# Side-chain swaps in a nanobody designed against RecX

The target was the regulatory protein RecX from the DPANN group.

Target sequence: MKPKSLLEIADFYRKLGYRGTRLREAIQQDEDYQDILKKRAIELKNKFKITPDEKKRYVLSLDDDYEILAKCKQLEKMNLTKEDTEFIEFIKTQLEFDYRKGMIDRVNQLLKKYGK

Starting nanobody, numbered sequentially along the chain: QVQLVESGGGLVQPGGSLRLSCAASGFTFSSHFMSWVRQAPGEGFEWVSSILRSGLVFDGDSAKGRFTTSRDDAKNTLYLQMSNLQPEDTGVYYCATPIGRGGRGGYSSWGQGTQVTVSS

Modelled complex:
Amino acid sequence: MKPKSLLEIADFYRKLGYRGTRLREAIQQDEDYQDILKKRAIELKNKFKITPDEKKRYVLSLDDDYEILAKCKQLEKMNLTKEDTEFIEFIKTQLEFDYRKGMIDRVNQLLKKYGK
Amino acid sequence: QVQLVESGGGLVQPGGSLRLSCAASGFTFSSHFMSWVRQAPGEGFEWVSSILRSGLVFDGDSAKGRFTTSRDDAKNTLYLQMSNLQPEDTGVYYCATPIGRGGRGGYSSWGQGTQVTVSS
């Protein structure tokens, strides 16, 4: 039997109609989710070199959140257009908020634009 | 100092429409993206939409197909045109910007909010 994933647990609440902050609050009370998240957060912090200050500032509740933040940091080291700089700033505000739908794909598209 | 003042809320029947405005001052409005965020009674904040300085709009799931976000840089004003409103849309609607210090969700300045109530 496969262990539960963060996505499977989140989908359970989504099917019950939870959205936005209500979804996040329900997940915060889910013991299995929180245990998986703790183990995964250590792995992700090491893999993506997330600093303690960044961990405090951003709500990194999903696996993709760590990757999105790391890729935003990579893009910020490049000579971006003003529009792309604004877009990265916008994506980072979504990491500080509870809606992230489609953001990893958008960050990946931007990395491809700059040859990464 | 950054000031954001929402207006245009009110009581409306299901299926009705409202247009919210957010008057901005204290920063260069045209240089920053702006967002709409709402809070239903007893719930947390829900991101509604954002509009980049280029005019490009990103909609949250609740806004798609029903709400139109726009900006008028000459008037330093952000707009949210809401249509086909339902009781689930009831809440306080805020405009927000990343400019300033502090704040939640990466938005450092928030308006006071305008109440939208959708009821039969």
């Amino acid at each position: 039997m496969k262990p539960k994933s963060l996505l499977e647990i989140a989908d359970f609440y989504r099917k019950l109609g939870y959205r936005g902050t209500r979804l996040r609050e329900a997940i915060q009370q889910d013991e299995d989710y929180q245990d998986i998240l703790k183990k995964r957060a250590i792995e992700l912090k090491n893999k993506f070199k997330i600093t303690p200050d960044e961990k405090k500032r951003y709500v990194l509740s999903l696996d993709d959140d760590y990757e999105i933040l790391a890729k935003c940091k990579q893009l910020e080291k490049m000579n971006l257009t003003k529009e792309d700089t604004e877009f990265i700033e916008f994506i980072k505000t979504q990491l500080e908020f509870d809606y992230r739908k489609g953001m990893i794909d958008r960050v990946n598209q931007l990395l491809k634009k700059y040859g990464k | 100092q950054v000031q954001l003042v929402e207006s245009g809320g009110g009581l409306v029947q299901p299926g009705g429409s409202l247009r919210l405005s957010c008057a901005a001052s204290g920063f260069t409005f045209s240089s920053h993206f702006m967002s709409w965020v709402r809070q239903a009674p007893g719930e947390g904040f829900e991101w509604v939409s954002s509009i980049l300085r280029s005019g490009l709009v990103f909609d949250g799931d609740s806004a798609k197909g029903r709400f139109t976000t726009s900006r008028d840089d000459a008037k330093n004003t952000l707009y949210l045109q809401m249509s086909n409103l339902q009781p689930e849309d009831t809440g306080v609607y805020y405009c927000a910007t990343p400019i300033g210090r502090g704040g939640r969700g990466g938005y450092s300045s928030w308006g006071q909010g305008t109440q939208v109530t959708v009821s039969s």

All structures and all gains or losses in binding were computed, and none was checked by experiment.

## F33L/R53L/G106S/Y107F

This variant ranked worse than the starting design. The binder's Phe33, in CDR1, had rested against Glu86, Glu89, Phe90 and Thr93 on a target helix, while its Arg53, Gly106 and Tyr107 had met target Glu86, Glu96 and Thr93, respectively. No reliable pose emerged to show which swap mattered.

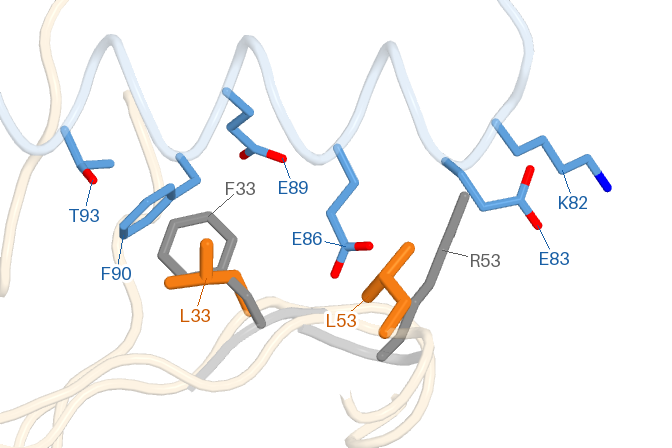
F33L/R53L overlaid on the earlier pose near target Glu86 and Phe90, with old side chains gray, new ones orange and target residues blue. These views use one predicted model apiece and draw its polar contacts as dashes; a bond that most other predictions lack is treated as absent in the text.

## L52Y/F58Y

Predicted affinity decreased with these CDR2 swaps. Binder Leu52 and Phe58 had both touched target Phe90, with Phe58 also reaching Phe87 and Arg106. Tyrosine hydroxyls may suit this largely nonpolar patch poorly, although the variant could not be placed with confidence.

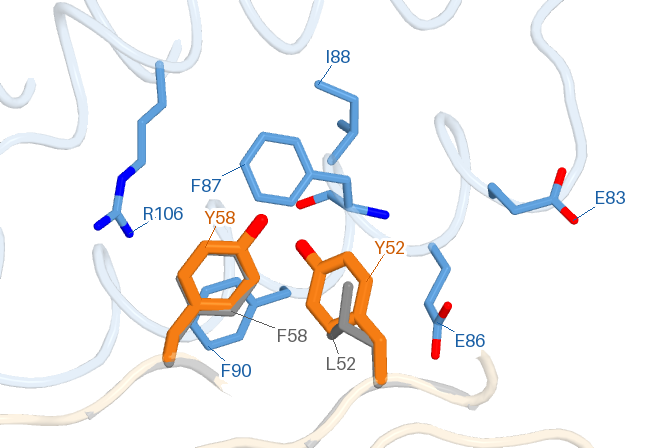
L52Y/F58Y on the earlier pose, near target Phe87, Phe90 and Arg106.

## F33L/R53H/G105M/Y107K

The calculation disfavored this combination. It removed the rings of binder Phe33 and Tyr107, both next to target Thr93, and enlarged Gly105, which had only grazed the target. Lost aromatic packing was a plausible cause, but the new pose was uncertain.

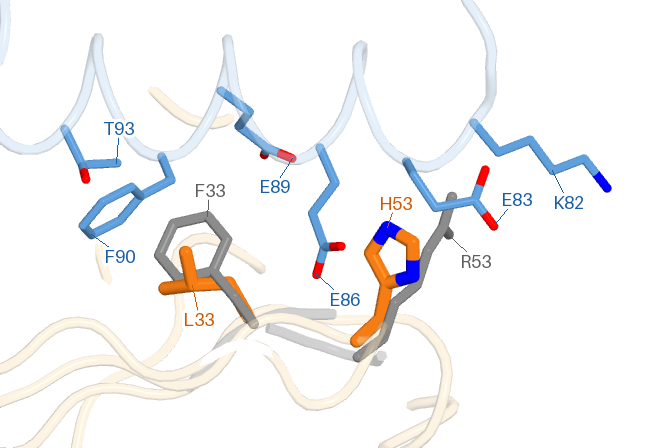
F33L/R53H on the earlier pose, near target Lys82, Glu86 and Phe90.

## F33H/F58W

Predicted binding was reduced by this pair, and no dependable pose resulted. Both binder phenylalanines had contacted target Phe90. Histidine is more polar and tryptophan bulkier, so aromatic character alone was apparently insufficient at one or both sites.

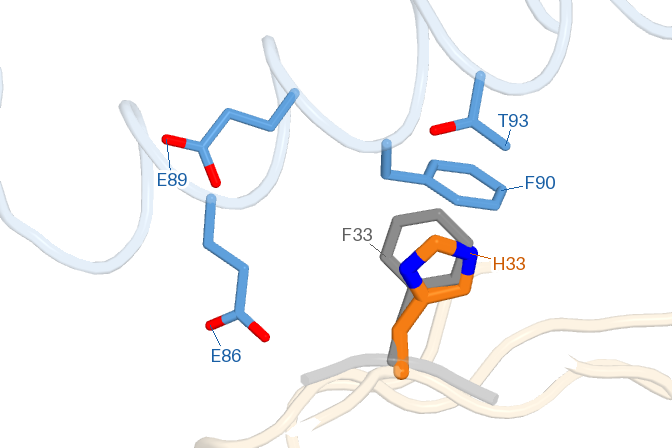
F33H beside target Glu86, Glu89, Phe90 and Thr93.

## R53T/D59V

Predicted affinity increased, and this CDR2 variant became the current lead. Binder Arg53 had lain against target Lys82 and Glu86. Thr53 kept the backbone hydrogen bond to Glu86 and added one through its hydroxyl, while removing a positive charge near Lys82. Binder Val59 only brushed target Tyr99, where Asp59 had made no steady contact.

In CDR3, Arg104 gained a salt bridge to target Glu96, and Gly102 and Gly105 gained backbone hydrogen bonds to target Arg57, although Phe33 lost its bond to Glu86. Threonine offered the more direct explanation, but neither swap was tested alone.

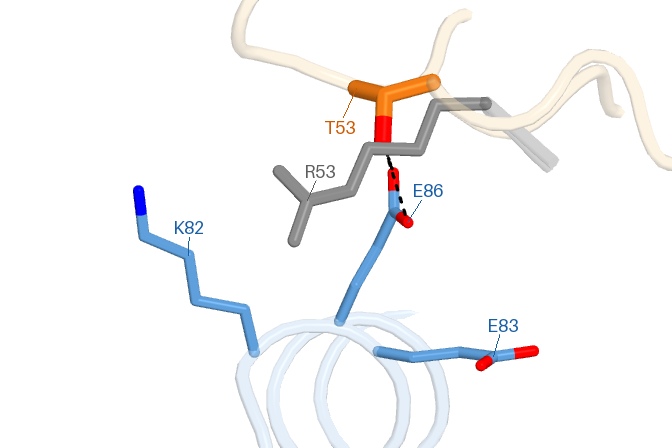
R53T beside target Lys82, Glu83 and Glu86.

## S31E/T53R

This pair ranked worse than the current lead. Restoring binder Arg53 removed the hydroxyl bond to target Glu86, and the new CDR3 links to target Arg57 and Glu96 disappeared. Binder Glu31 merely skimmed target Lys82, so the reversion seemed the likelier cause.

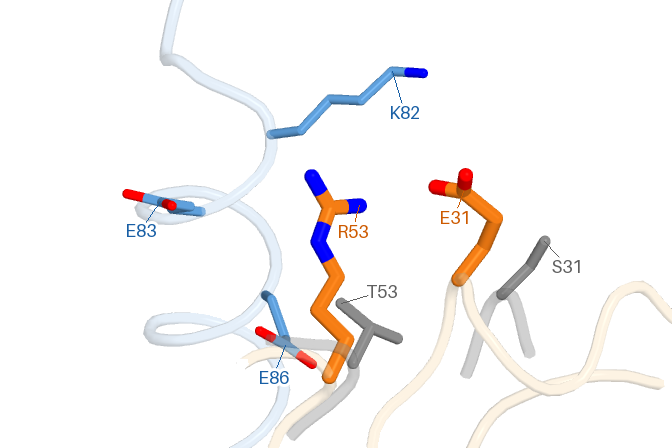
S31E/T53R with target Lys82, Glu83 and Glu86.

## F33R/L52K

Predicted affinity decreased sharply, leaving no trustworthy pose. Binder Phe33 and Leu52 had both touched target Glu86, yet positive charges there did not help. These positions probably needed nonpolar packing more than an opposite charge.

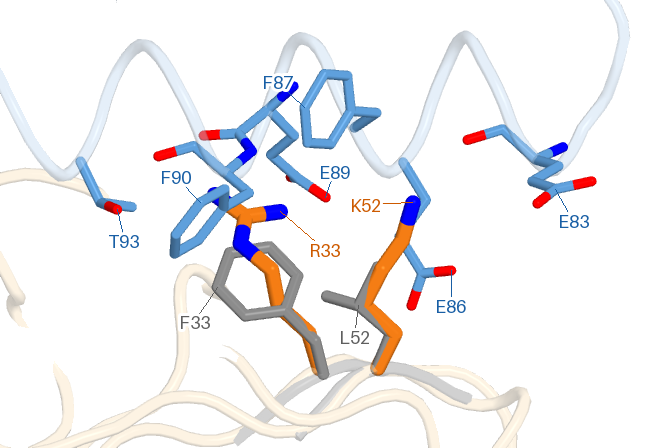
F33R/L52K on the earlier pose, near target Glu86, Glu89 and Phe90.

## F33L/S50Q

The calculation strongly disfavored these swaps. Binder Phe33 and Ser50, in CDR2, had both adjoined target Phe90. Leucine may have covered the helix less well and glutamine may have crowded it, but the pose was too uncertain to tell.

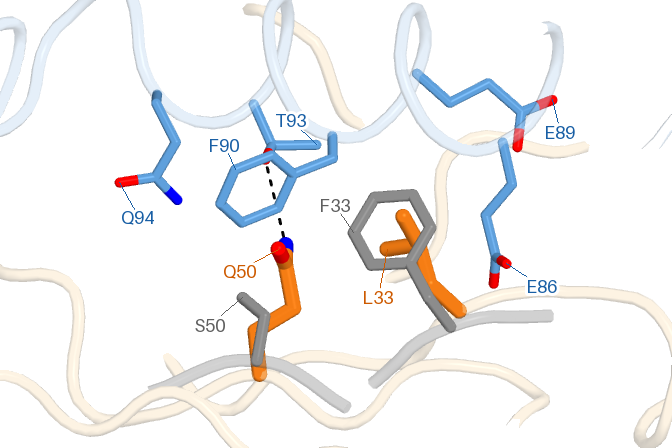
F33L/S50Q beside target Phe90, Thr93 and Gln94.

## P98K/G102K/G103T/G105L

Predicted binding was improved, and these CDR3 swaps joined R53T/D59V in the current lead. Where binder Pro98 had grazed target Glu89, Lys98 formed a salt bridge, despite lying near the like-charged Arg57. Binder Leu105 settled against target Thr21 and Phe97, and Thr103 lightly touched Arg57 and Glu96. Lys102 found no steady partner.

The former glycines' bonds to target Arg57 were lost, as was the bridge from binder Arg104 to Glu96, while Phe33 regained its backbone bond to Glu86. The new charge pair and hydrophobic contact may together have outweighed the losses.

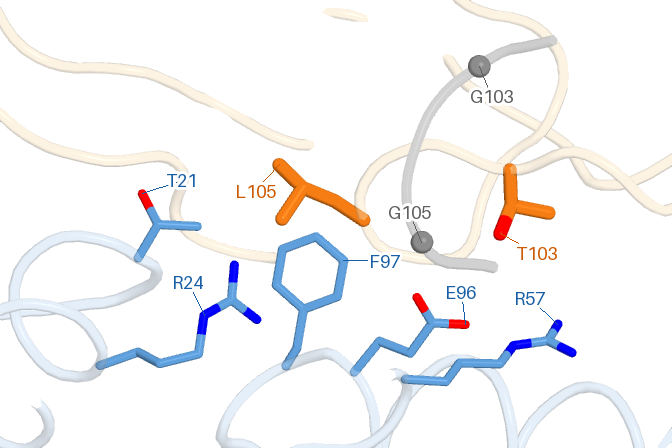
G103T/G105L near target Thr21, Arg57, Glu96 and Phe97, with the old binder overlaid on the new pose.

## F33Y/L52N/F58Y/Y107D

This variant ranked far worse and could not be placed reliably. Binder positions 33, 52 and 58 all became more polar around target Phe90, and aspartate replaced the Tyr107 ring that had met target Thr93 and Phe97. Weakened hydrophobic packing was a likely explanation.

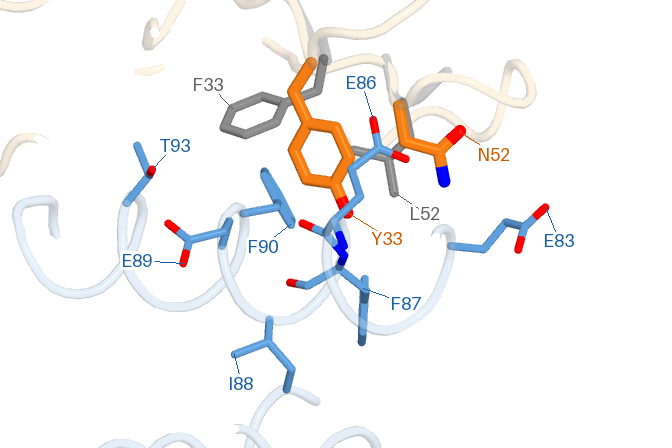
F33Y/L52N on the earlier pose, near target Glu86, Phe87 and Phe90.

## T103S/Y107N

Predicted binding was greatly reduced. Binder Ser103 gained a backbone hydrogen bond to target Arg57, but Asn107 kept none of the tyrosine's contact with target Thr93 and Phe97. Framework Glu43 also lost its salt bridge to target Arg22. New polar contacts elsewhere apparently could not compensate.

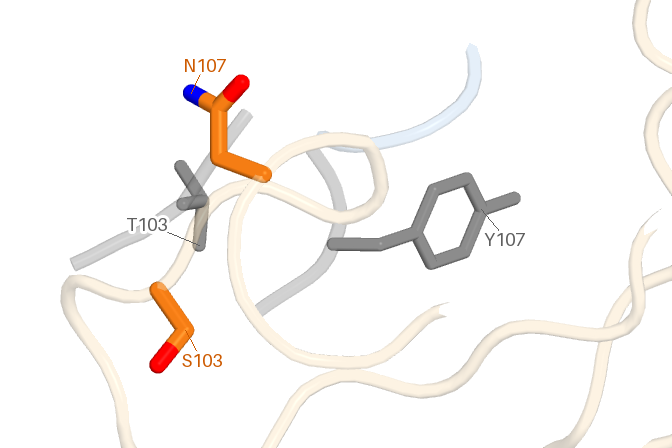
T103S/Y107N with the old binder overlaid on the new pose and no target residue near enough to draw.

## R101F/L105R

A large decrease in predicted affinity followed these swaps. Binder Arg105 engaged target Arg57 and Glu96 instead of Thr21 and Phe97. Binder Phe101 moved against target Glu89, which Phe33 no longer touched. The loop thus found new contacts, but perhaps at the greater cost of taking leucine away from Phe97.

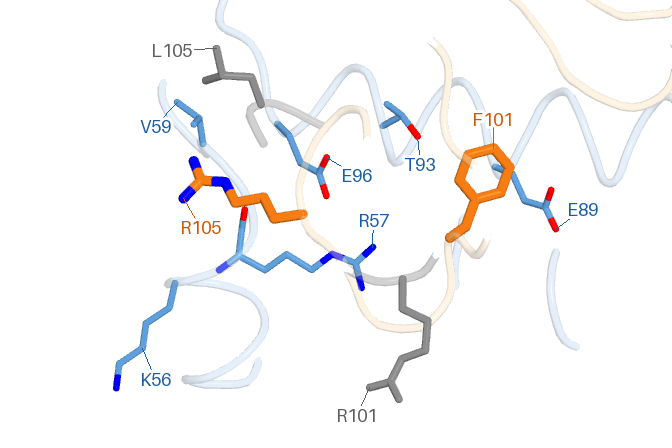
R101F/L105R near target Arg57, Glu89 and Glu96, with the old binder overlaid on the new pose.

## S50R/V59I/L105I/G106A

This set was strongly disfavored and gave no convincing pose. Replacing binder Ser50 with a long, charged arginine beside target Phe90 was the most drastic change. The subtler swaps could also have disturbed the contact of binder Leu105 with Phe97 or the backbone bond of Gly106 to Glu96.

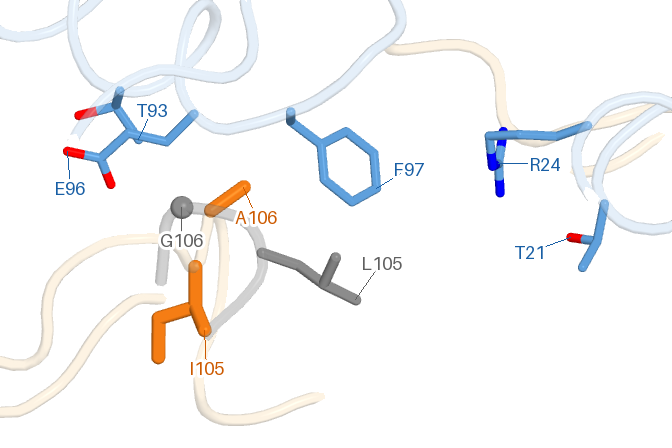
L105I/G106A beside target Thr21, Glu96 and Phe97.

## L52K/L105R

The variant ranked far below the current lead. Binder Leu52 had leaned on target Phe90, and Leu105 on target Phe97. Charged side chains are costly to bury in such places, which may explain the result, though the new arrangement remained unresolved.

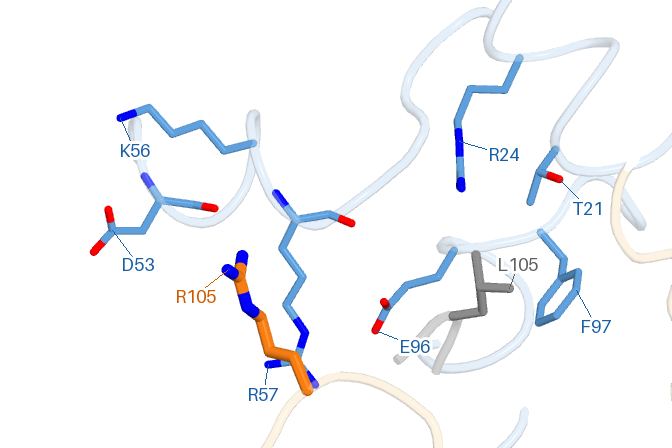
L105R on the earlier pose, near target Arg24, Arg57 and Phe97.

## L52K/F58K

Predicted affinity fell steeply, with no secure pose. The binder's lysines replaced hydrophobic cover over target Phe87 and Phe90, and Lys58 may also have been repelled by target Arg106.

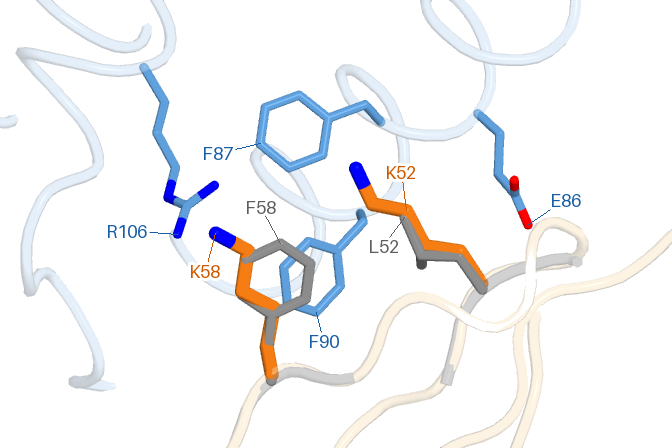
L52K/F58K on the earlier pose, near target Phe87, Phe90 and Arg106.

## S50D/S54K

These CDR2 swaps greatly reduced predicted binding. Binder Ser54 had only skimmed target Glu86, whereas Ser50 had sat against Phe90. A carboxylate beside that ring seemed the greater liability, although no reliable structure was available to confirm it.

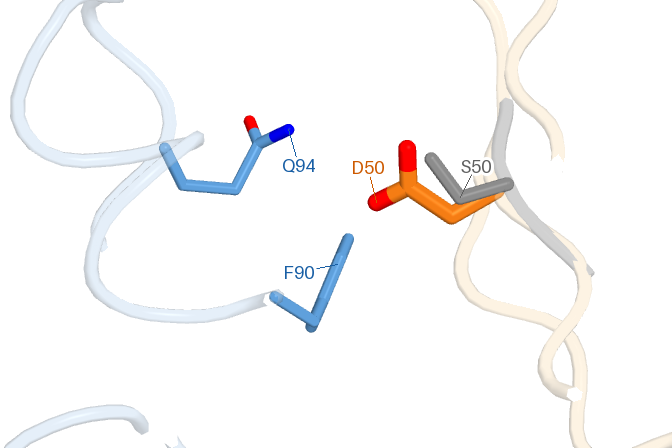
S50D on the earlier pose, near target Phe90 and Gln94.

## S31E/S50G

The calculation favored this pair, which was carried into the current lead. Neither new residue contacted the target steadily, and glycine gave up the serine's contact with target Phe90, so direct contacts did not explain the gain.

Elsewhere, binder Phe33 regained target Thr93, framework Phe45 reached Phe97, and Thr103 hydrogen-bonded to Glu96 as Gly106 let go of it. Removing the side chain at position 50 may have let the surfaces settle together, consistent with the poor ranking of variants bearing glutamine, arginine or aspartate there.

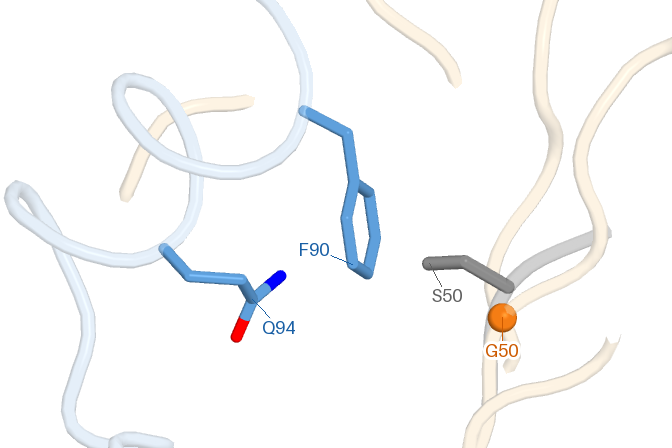
S50G beside target Phe90 and Gln94.

## F33P/L52F/T53R/K98R

Predicted binding was much reduced, and the pose was uncertain. The swaps removed the binder's Phe33 ring and the Thr53 hydroxyl that bonded target Glu86. They also enlarged Leu52 and altered Lys98, the partner of target Glu89, so no single cause could be identified.

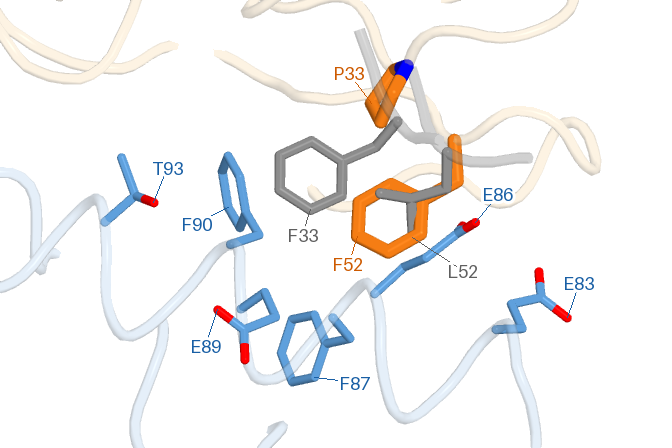
F33P/L52F beside target Glu86, Phe87, Glu89 and Phe90.

## L52F/L105N/G106N/Y107M

This combination ranked far worse, without a dependable pose. Binder Leu52 had fitted against target Glu86, Phe87 and Phe90, where phenylalanine may have been too bulky. The CDR3 swaps removed Leu105 and Tyr107 from target Phe97, along with the tyrosine hydroxyl that had bonded Gln94.

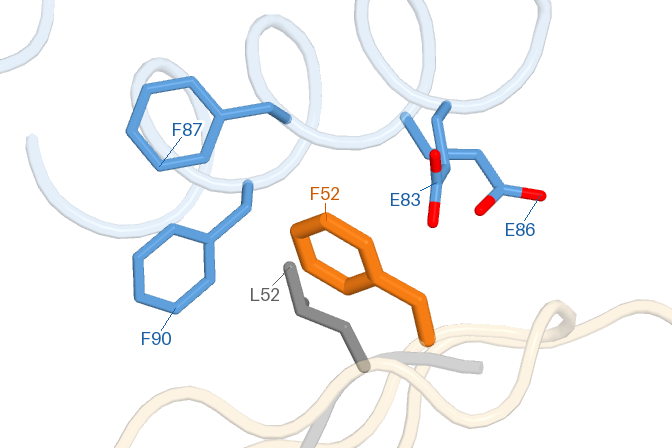
L52F beside target Glu86, Phe87 and Phe90.

## The final design and what the predictions favored

The best design carried S31E/S50G/R53T/D59V/P98K/G102K/G103T/G105L. It ranked far better than the start, and its interface was predicted with confidence.

Final sequence: QVQLVESGGGLVQPGGSLRLSCAASGFTFSEHFMSWVRQAPGEGFEWVSGILTSGLVFVGDSAKGRFTTSRDDAKNTLYLQMSNLQPEDTGVYYCATKIGRKTRLGYSSWGQGTQVTVSS

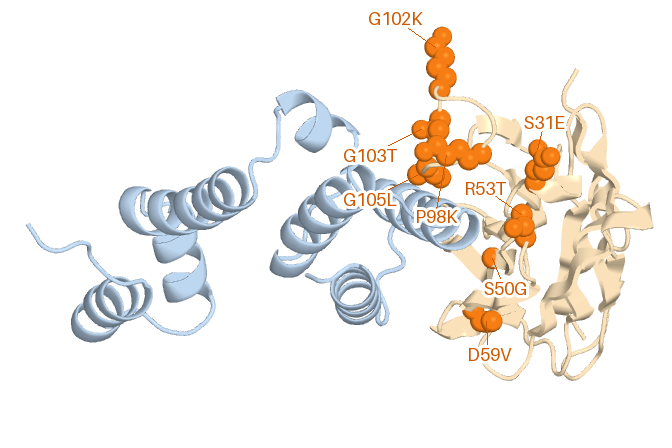
The final complex, with the target pale blue, the binder pale orange and side chains that differ from the start as orange spheres.

The predictions favored hydrophobic cover over two aromatic patches of RecX. Binder Phe33, Leu52 and Phe58 covered the helix bearing Phe87 and Phe90, while Val37, Phe45, Leu105 and Tyr107 gathered around the target's loop residue Phe97. Framework Trp47 spanned both patches but, like Val37 and Phe45, was never varied.

Around this core, the favored design paired short hydroxyl side chains and a lysine with target acids: binder Thr53 with Glu86, Thr103 with Glu96 and Lys98 with Glu89. Position 50 appeared best kept very small. The calculation disfavored variants that replaced binder Phe33 or Tyr107, added bulk or polarity at 52 or 58, enlarged 50, or put a polar or charged side chain in place of Leu105. Because swaps always came in groups, these preferences for individual positions remained inferences.